# Antibody Fv designs against a DUF1292 domain-containing protein from Clostridiaceae

Target, whose residues carry no prefix: MEKTINVLDEKGNPIQLDIIDVLNVENNQYVIVGAQNSDEAYAYRAIPKGKEVEYVSIGEGAEFNKVLNAYNEKHKDEE

Starting Fv, with heavy (H:) and light (L:) chains each numbered sequentially: VH: EVQLVESGGGLVQPGGSLRLSCAASGFTVLDNFIHWVRQAPGKGLEWVASIVSLLGGTSYADSVKGRFTISADTSKNTAYLQMNSLRAEDTAVYYCAREGVPPSLYWGQGTLVTVSS VL: DIQMTQSPSSLSASVGDRVTITCRASQSIYTNLAWYQQKPGKAPKLLIYSASSLRSGVPSRFSGSRSGTDFTLTISSLQPEDFATYYCQQVLSLPYTFGQGTKVEIK

Predicted structure:
Amino acid sequence: MEKTINVLDEKGNPIQLDIIDVLNVENNQYVIVGAQNSDEAYAYRAIPKGKEVEYVSIGEGAEFNKVLNAYNEKHKDEE
Amino acid sequence: EVQLVESGGGLVQPGGSLRLSCAASGFTVLDNFIHWVRQAPGKGLEWVASIVSLLGGTSYADSVKGRFTISADTSKNTAYLQMNSLRAEDTAVYYCAREGVPPSLYWGQGTLVTVSS
Amino acid sequence: DIQMTQSPSSLSASVGDRVTITCRASQSIYTNLAWYQQKPGKAPKLLIYSASSLRSGVPSRFSGSRSGTDFTLTISSLQPEDFATYYCQQVLSLPYTFGQGTKVEIK
């Protein structure tokens, strides 16, 4: 398994992002990802499909806020 | 407190098998990358295998593919390394490690595997 | 695969000396580099992540820097407890790879 995902940007162009973290939230799986030349981070829902994993955008609404809260809780005691 | 405790090392003959355990506390194995890294006596560090149970993902070094299997029992918060068809060059201290965010390794104490006639 | 070339393989130094250890990556890894300290019979201990970020609890005499694919660990004033072997590791992609190690010995 690679530590990157291939997704489409807002204009439909393919991009490769690095997996920074993985989260389990309410029986859904998520990845936090970023580009090597940016400090921006994104979240995608991960849907296992046998040998492959499908990654789906979750936007910036309520689902994103749940994922952000889970991330903060997971790392609350870390340096 | 985050801890990783390896166990299961010992003396084994070439061609034999051994299963190592990595018991985790202070974090959940399910949603963390767990690695095995080994160090032959007096030598450097070699990455062996990785697992991320949440995504169903595993990866292996070429030197161990087909012989070693990494797995986890998330209900026991424990990762495993099943080592088959062992060779003398597999002799090493085997470390289990958790990957942090940003990526870096946090190591257990290690368990010694000696493969000798 | 990404190869990490670490130098020197060993060095002798006195307490108070400035020590510099280098790693070169065979391709760009950006800042995805960690430095570890290992004492005999012990597990490696993380010193620096993201090329230059000091792990909490690590003395400020340790620092890391990057210039392109060249990475440097510096100990500004060597202390008795710093005699150990140091490893760099690229953390960009699997297989993760380590430098060959640098043994720092008392002169």

All structures and binding outcomes here are computer predictions rather than measurements.

Design 1. The H:Asn32→Glu swap in CDR-H1 was a predicted setback. The asparagine had only grazed Val22 and Lys74, whereas the glutamate formed a salt bridge with Lys74. Elsewhere, however, H:Arg98 lost its salt bridge to Glu78, so the new pairing may have cost more than it returned. The starting Fv remained the baseline.

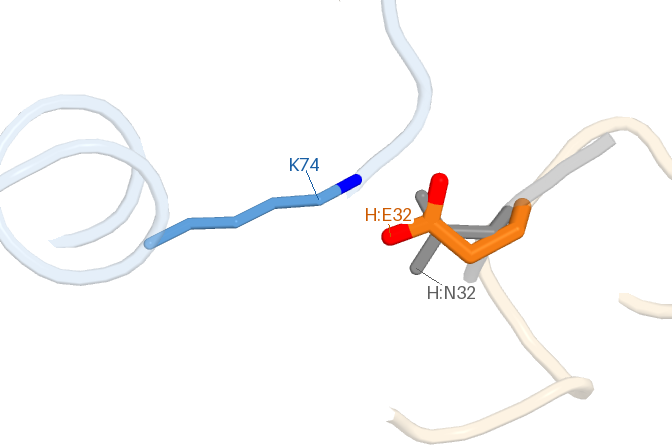
H:Asn32→Glu beside Lys74, with the old side chain in gray, the new one in orange and the target in blue. Each close-up shows one of several predicted models, with close polar atoms joined by dashes; the text goes by what most predictions agree on, which may be fewer bonds.

Design 2. H:Asp31→Tyr, also in CDR-H1, likely made a far poorer binder than the baseline. The aspartate had rested against Val22 and held the helix residue Lys74 through a salt bridge and a backbone hydrogen bond. The variant could not be placed reliably on the target. Losing the charge, adding a bulky ring, or both may have been responsible.

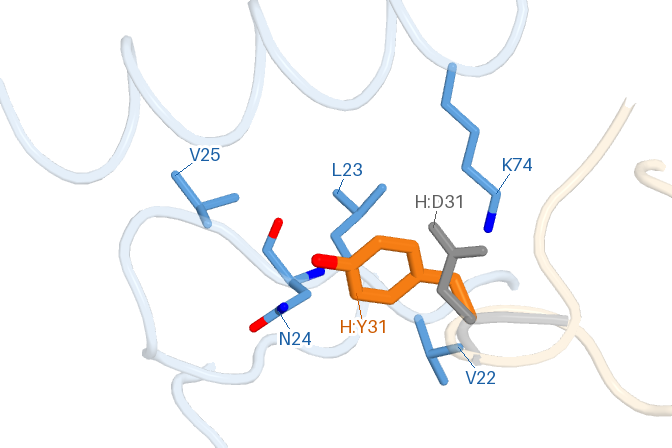
H:Asp31→Tyr overlaid on the earlier pose, near Val22, Asn24 and Lys74.

Design 3. Predicted affinity following H:Leu55→Phe in CDR-H2 turned out much lower. The leucine had nestled against Met1 and the strand residues Val22 and Val31, and the phenylalanine variant had no dependable binding position. Since both side chains are hydrophobic, this patch probably selects for shape as well.

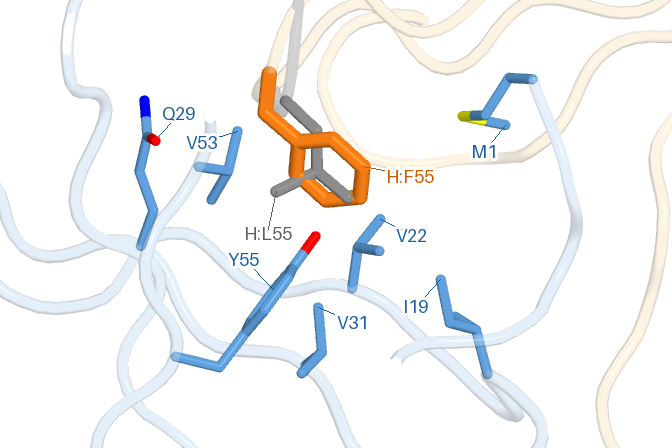
H:Leu55→Phe among Met1, Ile19, Val22 and Val31.

Design 4. The L:Tyr96→Asp swap in CDR-L3 seemed to do little to predicted binding. A hydrogen bond to Lys3 became a salt bridge, and L:Val91 gained a backbone hydrogen bond to the same lysine. Meanwhile, H:Phe33 lost its packing against Lys3, as did L:Leu92 against Gln36. Gains and losses plausibly cancelled, and the swap was not kept.

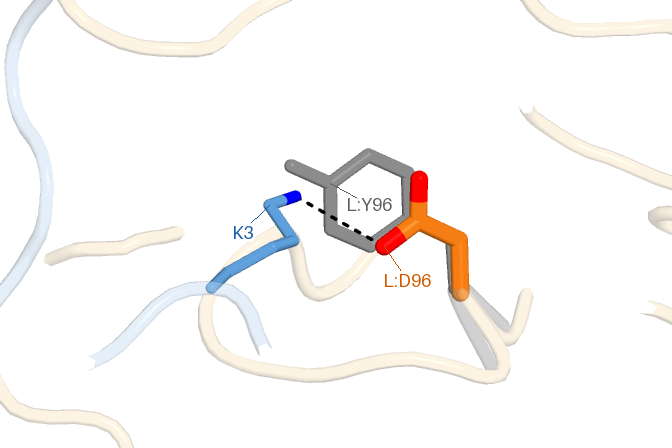
L:Tyr96→Asp next to Lys3.

Design 5. In the H:Gly100→Arg variant, modelled recognition of the target was better. The glycine in CDR-H3 had made no persistent contact, and the arginine only brushed Glu79. So light a contact hardly explains the gain, although a positive charge may suit the target's acidic tail. This design became the baseline.

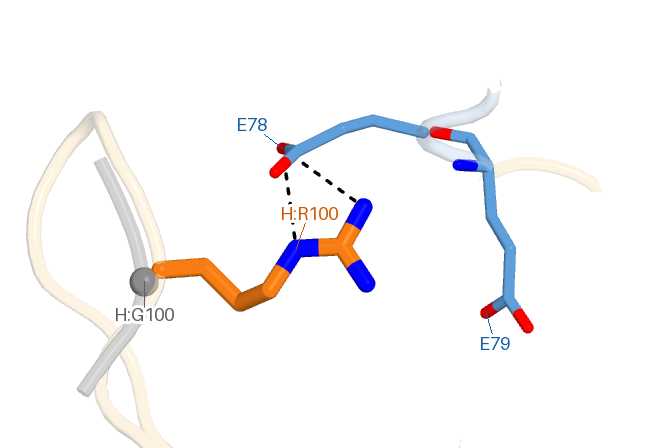
H:Gly100→Arg near Glu78 and Glu79.

Design 6. The binder bearing H:Leu54→Asp was predicted to engage the target far less tightly than the baseline. This CDR-H2 leucine had lain across the strand residues Val22, Leu23, Asn24 and Gln29. With aspartate, no trustworthy complex emerged. A short, charged side chain would cover that surface poorly and be costly to remove from water.

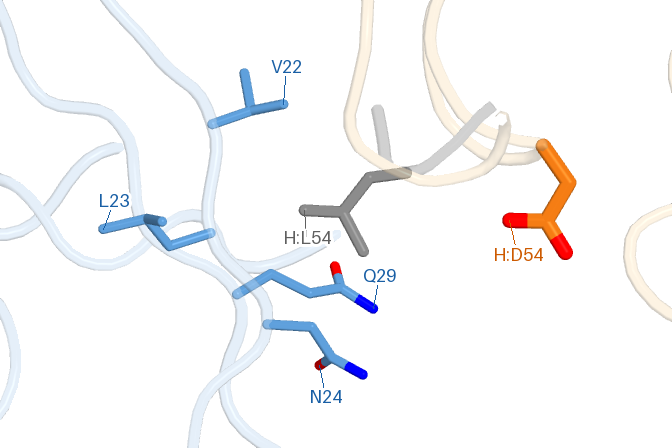
H:Leu54→Asp overlaid on the earlier pose, against Val22, Leu23, Asn24 and Gln29.

Design 7. Together, H:Leu55→Val, H:Glu99→Trp and H:Tyr106→Leu were a large predicted setback. The swaps shortened the side chain facing Met1, Val22 and Val31, removed a CDR-H3 salt bridge to Lys3, and replaced a tyrosine that had skimmed Glu79. The variant's position was too uncertain to show new contacts. The first two swaps were the likelier causes, but neither was tested alone.

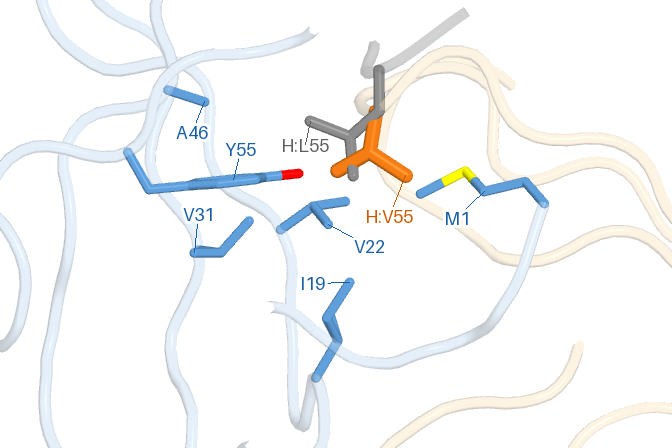
H:Leu55→Val overlaid on the earlier pose, near Met1, Val22 and Val31.

Design 8. H:Asp31→Leu, H:Leu54→Glu and H:Leu55→Asp likely gave a much poorer binder than the baseline. The combination removed an acidic partner of Lys74 and put negative charges where leucines had covered the surface around Val22. No reliable binding arrangement was found. Any of these swaps could have contributed, and the result agreed with design 6 in suggesting that this surface disfavors acids.

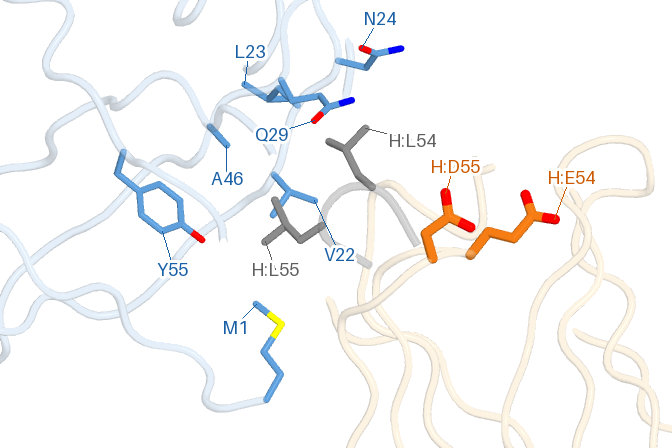
H:Leu54→Glu and H:Leu55→Asp overlaid on the earlier pose, near Met1, Val22, Leu23 and Gln29.

Design 9. Computed affinity following H:Arg100→Leu, L:Tyr30→Ser and L:Arg55→Gln came out lower. H:Arg100 had lightly touched Glu79 and L:Arg55, in CDR-L2, had formed a salt bridge with it; neither replacement kept a lasting contact. In CDR-L1, L:Tyr30 had leaned on the loop residues Gln36 and Asn37, while serine scarcely reached Gln36. Lost charge and lost packing may both have mattered.

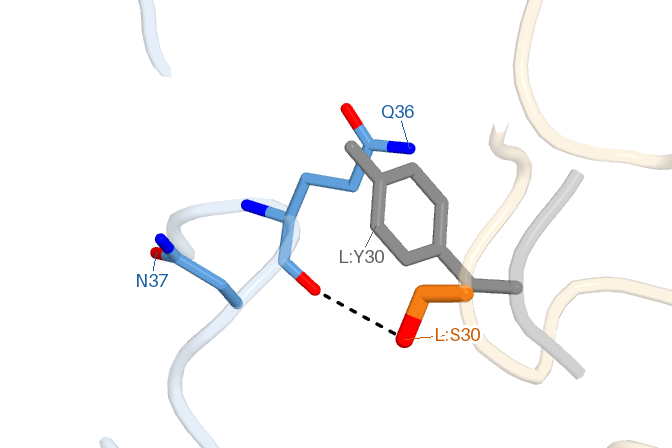
L:Tyr30→Ser beside Gln36 and Asn37.

Design 10. H:Asp31→Tyr, this time on the baseline carrying H:Arg100, again seemed to hurt predicted binding badly. The aspartate had still been contacting Val22 and pairing with Lys74, and the tyrosine variant again lacked a dependable position. The gain from design 5 evidently could not offset this swap.

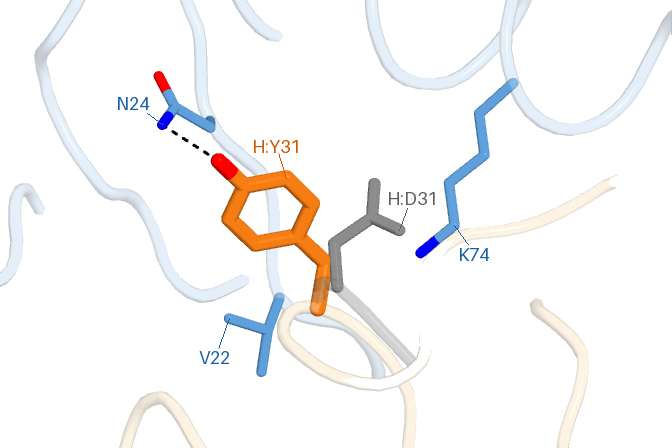
H:Asp31→Tyr near Val22, Asn24 and Lys74.

Design 11. With H:Pro103→Ile, L:Arg55→Lys and L:Leu92→Ser, predicted recognition of the target was better. In CDR-L3, serine replaced the leucine's packing against Gln36 with side-chain and backbone hydrogen bonding, which suits a polar amide. The isoleucine in CDR-H3 grazed Lys3, where proline had made no stable contact, and the lysine kept only a faint touch on Glu79 in place of the salt bridge. The serine offered the clearest explanation, but its share could not be separated. All three swaps passed into the new baseline.

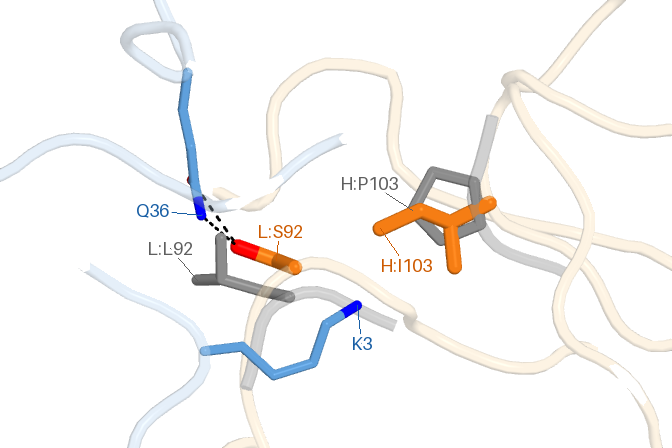
L:Leu92→Ser and H:Pro103→Ile, with Gln36 and Lys3.

Design 12. The binder bearing H:Leu30→Thr, H:Asp31→Trp and L:Leu54→Lys was expected to engage the target much less tightly than the baseline. Tryptophan kept the backbone hydrogen bond to Lys74, by now the aspartate's only steady contact, and added packing against Leu23 and Asn24. Threonine lost a marginal contact with Asn24, and neither residue at L:54 held the target. L:Ser92 also lost its backbone hydrogen bond to Gln36. These changes did not clearly account for so large a drop, though it echoed the earlier aromatic swaps at H:31.

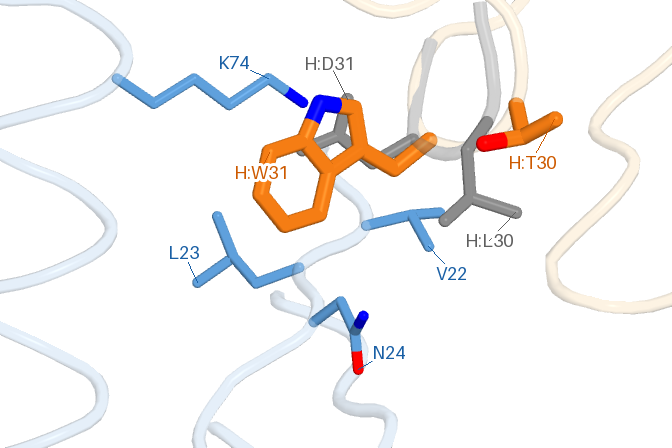
H:Asp31→Trp and H:Leu30→Thr near Leu23, Asn24 and Lys74.

Design 13. H:Val101→Leu in CDR-H3 was a setback for predicted binding. Valine had sat between the strand residues Ile20 and Asp21 and the helix residue His75. Leucine retained those contacts and also reached Tyr71, so lost packing did not explain the result. The longer side chain may have fitted this space less comfortably.

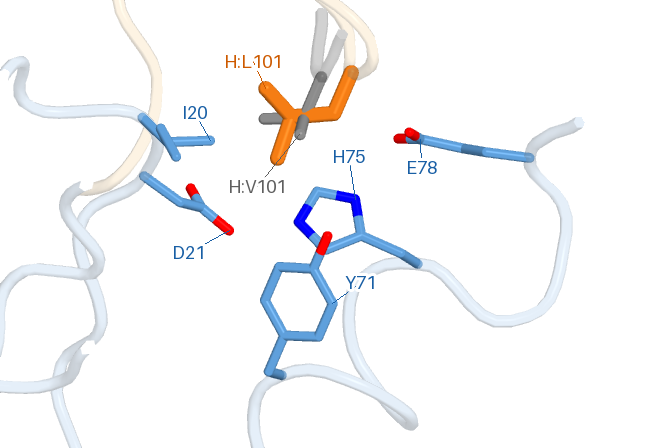
H:Val101→Leu among Ile20, Asp21, Tyr71 and His75.

Design 14. H:Asp31→Gln, H:Leu55→Tyr and L:Leu94→Ile likely produced a far poorer binder than the baseline. Glutamine kept the backbone bond to Lys74, packed against Val22, Leu23 and Lys74, and hydrogen-bonded to the Asn24 backbone, while H:Leu30 settled onto Asn24. Tyrosine, however, left Met1, Val22 and Val31 for Ile19, and the CDR-L3 isoleucine gave up Lys3 to brush Glu2. Given design 3, the ring at H:55 was a reasonable suspect, though not an isolated one.

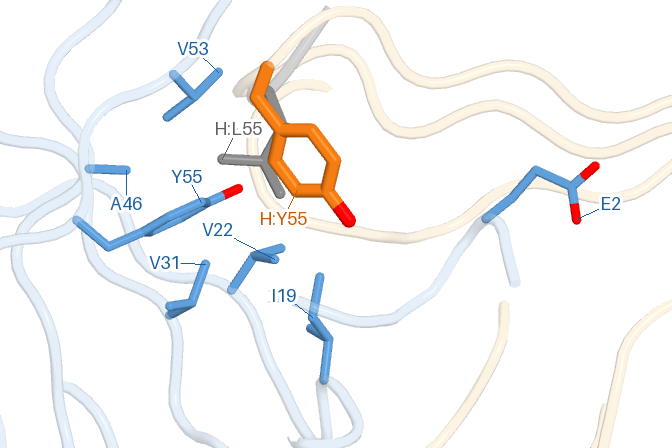
H:Leu55→Tyr near Ile19, Val22 and Val31.

Design 15. Modelled affinity following H:Val101→Ile, L:Tyr30→Ser and L:Ser92→Gln was lower. Isoleucine kept the valine's contacts with Ile20, Asp21 and His75. Serine at L:30 lost the packing against Gln36 and Asn37, and glutamine at L:92 traded hydrogen bonding to Gln36 for glancing contacts with Asp18 and Gln36. A weaker hold on that loop was a plausible cause, although extra bulk at H:101 could also have contributed.

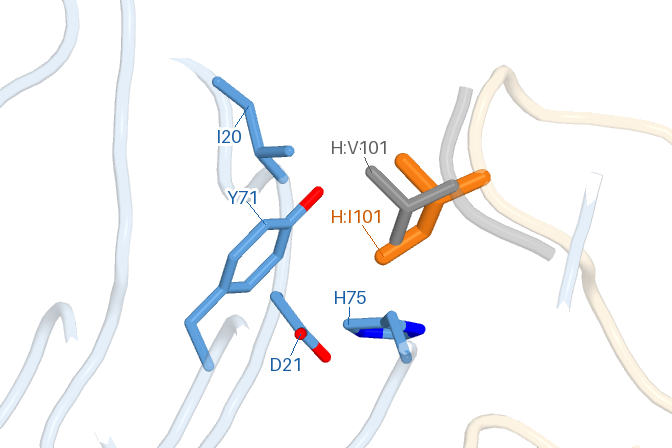
H:Val101→Ile among Ile20, Asp21, Tyr71 and His75.

Design 16. The L:Tyr96→Trp swap appeared to leave predicted binding about where it was. The tyrosine's hydrogen bond to Lys3 gave way to a slight touch. Together with design 4, this suggested a tolerant position, perhaps because H:Glu99 already paired with Lys3. The baseline kept its tyrosine.

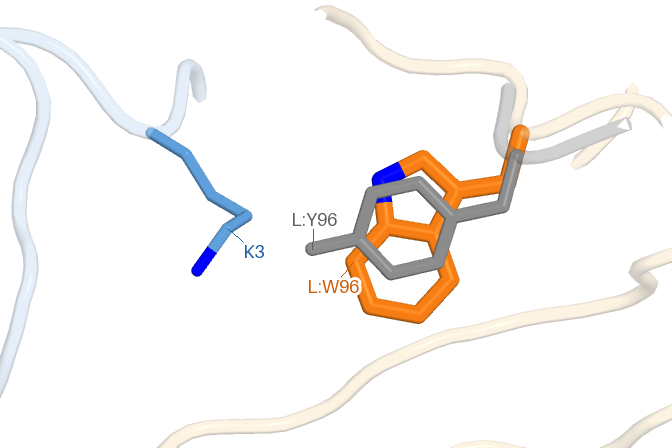
L:Tyr96→Trp next to Lys3.

The best design overall was design 11, carrying H:Gly100→Arg, H:Pro103→Ile, L:Arg55→Lys and L:Leu92→Ser. It was predicted to bind far better than the starting Fv, with a confidently modelled interface.

Final sequence: VH: EVQLVESGGGLVQPGGSLRLSCAASGFTVLDNFIHWVRQAPGKGLEWVASIVSLLGGTSYADSVKGRFTISADTSKNTAYLQMNSLRAEDTAVYYCARERVPISLYWGQGTLVTVSS VL: DIQMTQSPSSLSASVGDRVTITCRASQSIYTNLAWYQQKPGKAPKLLIYSASSLKSGVPSRFSGSRSGTDFTLTISSLQPEDFATYYCQQVSSLPYTFGQGTKVEIK

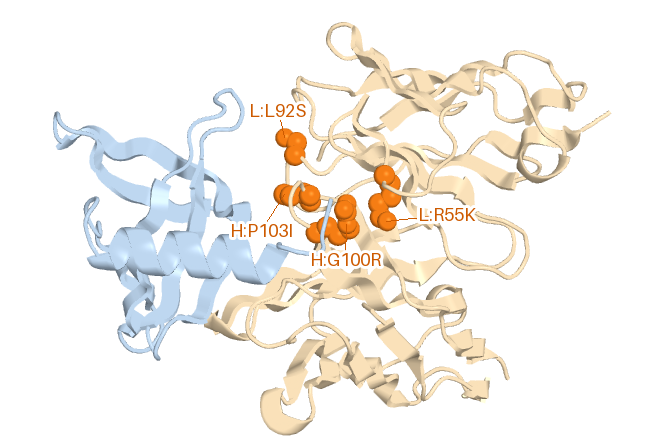
The final complex, with the target in pale blue, the binder in pale orange and the side chains that differ from the start as orange spheres.

The predictions favored a hydrophobic core around Val22, with leucines at H:54 and H:55 supported by H:Phe33 and H:Val52. Beside it, the H:Thr58 backbone and H:Ser59 hydrogen-bonded to the Met1 backbone. They also favored aspartate at H:31 facing Lys74, and a compact valine at H:101 between Ile20 and His75.

Around that core, the preferred design matched charges, with H:Glu99 at Lys3, H:Arg98 at Glu78 and H:Arg100 near the acidic tail. It held the Gln36 loop with an aromatic L:Tyr30 and a small, polar L:Ser92, although the evidence for both came from combined swaps. L:96 tolerated quite different side chains without a gain.

The predictions argued against acids at H:54, aromatic rings at H:31 or H:55, a larger side chain at H:101 and glutamate at H:32. Added contacts often accompanied weaker predicted binding, so they were poor grounds on their own for keeping a swap.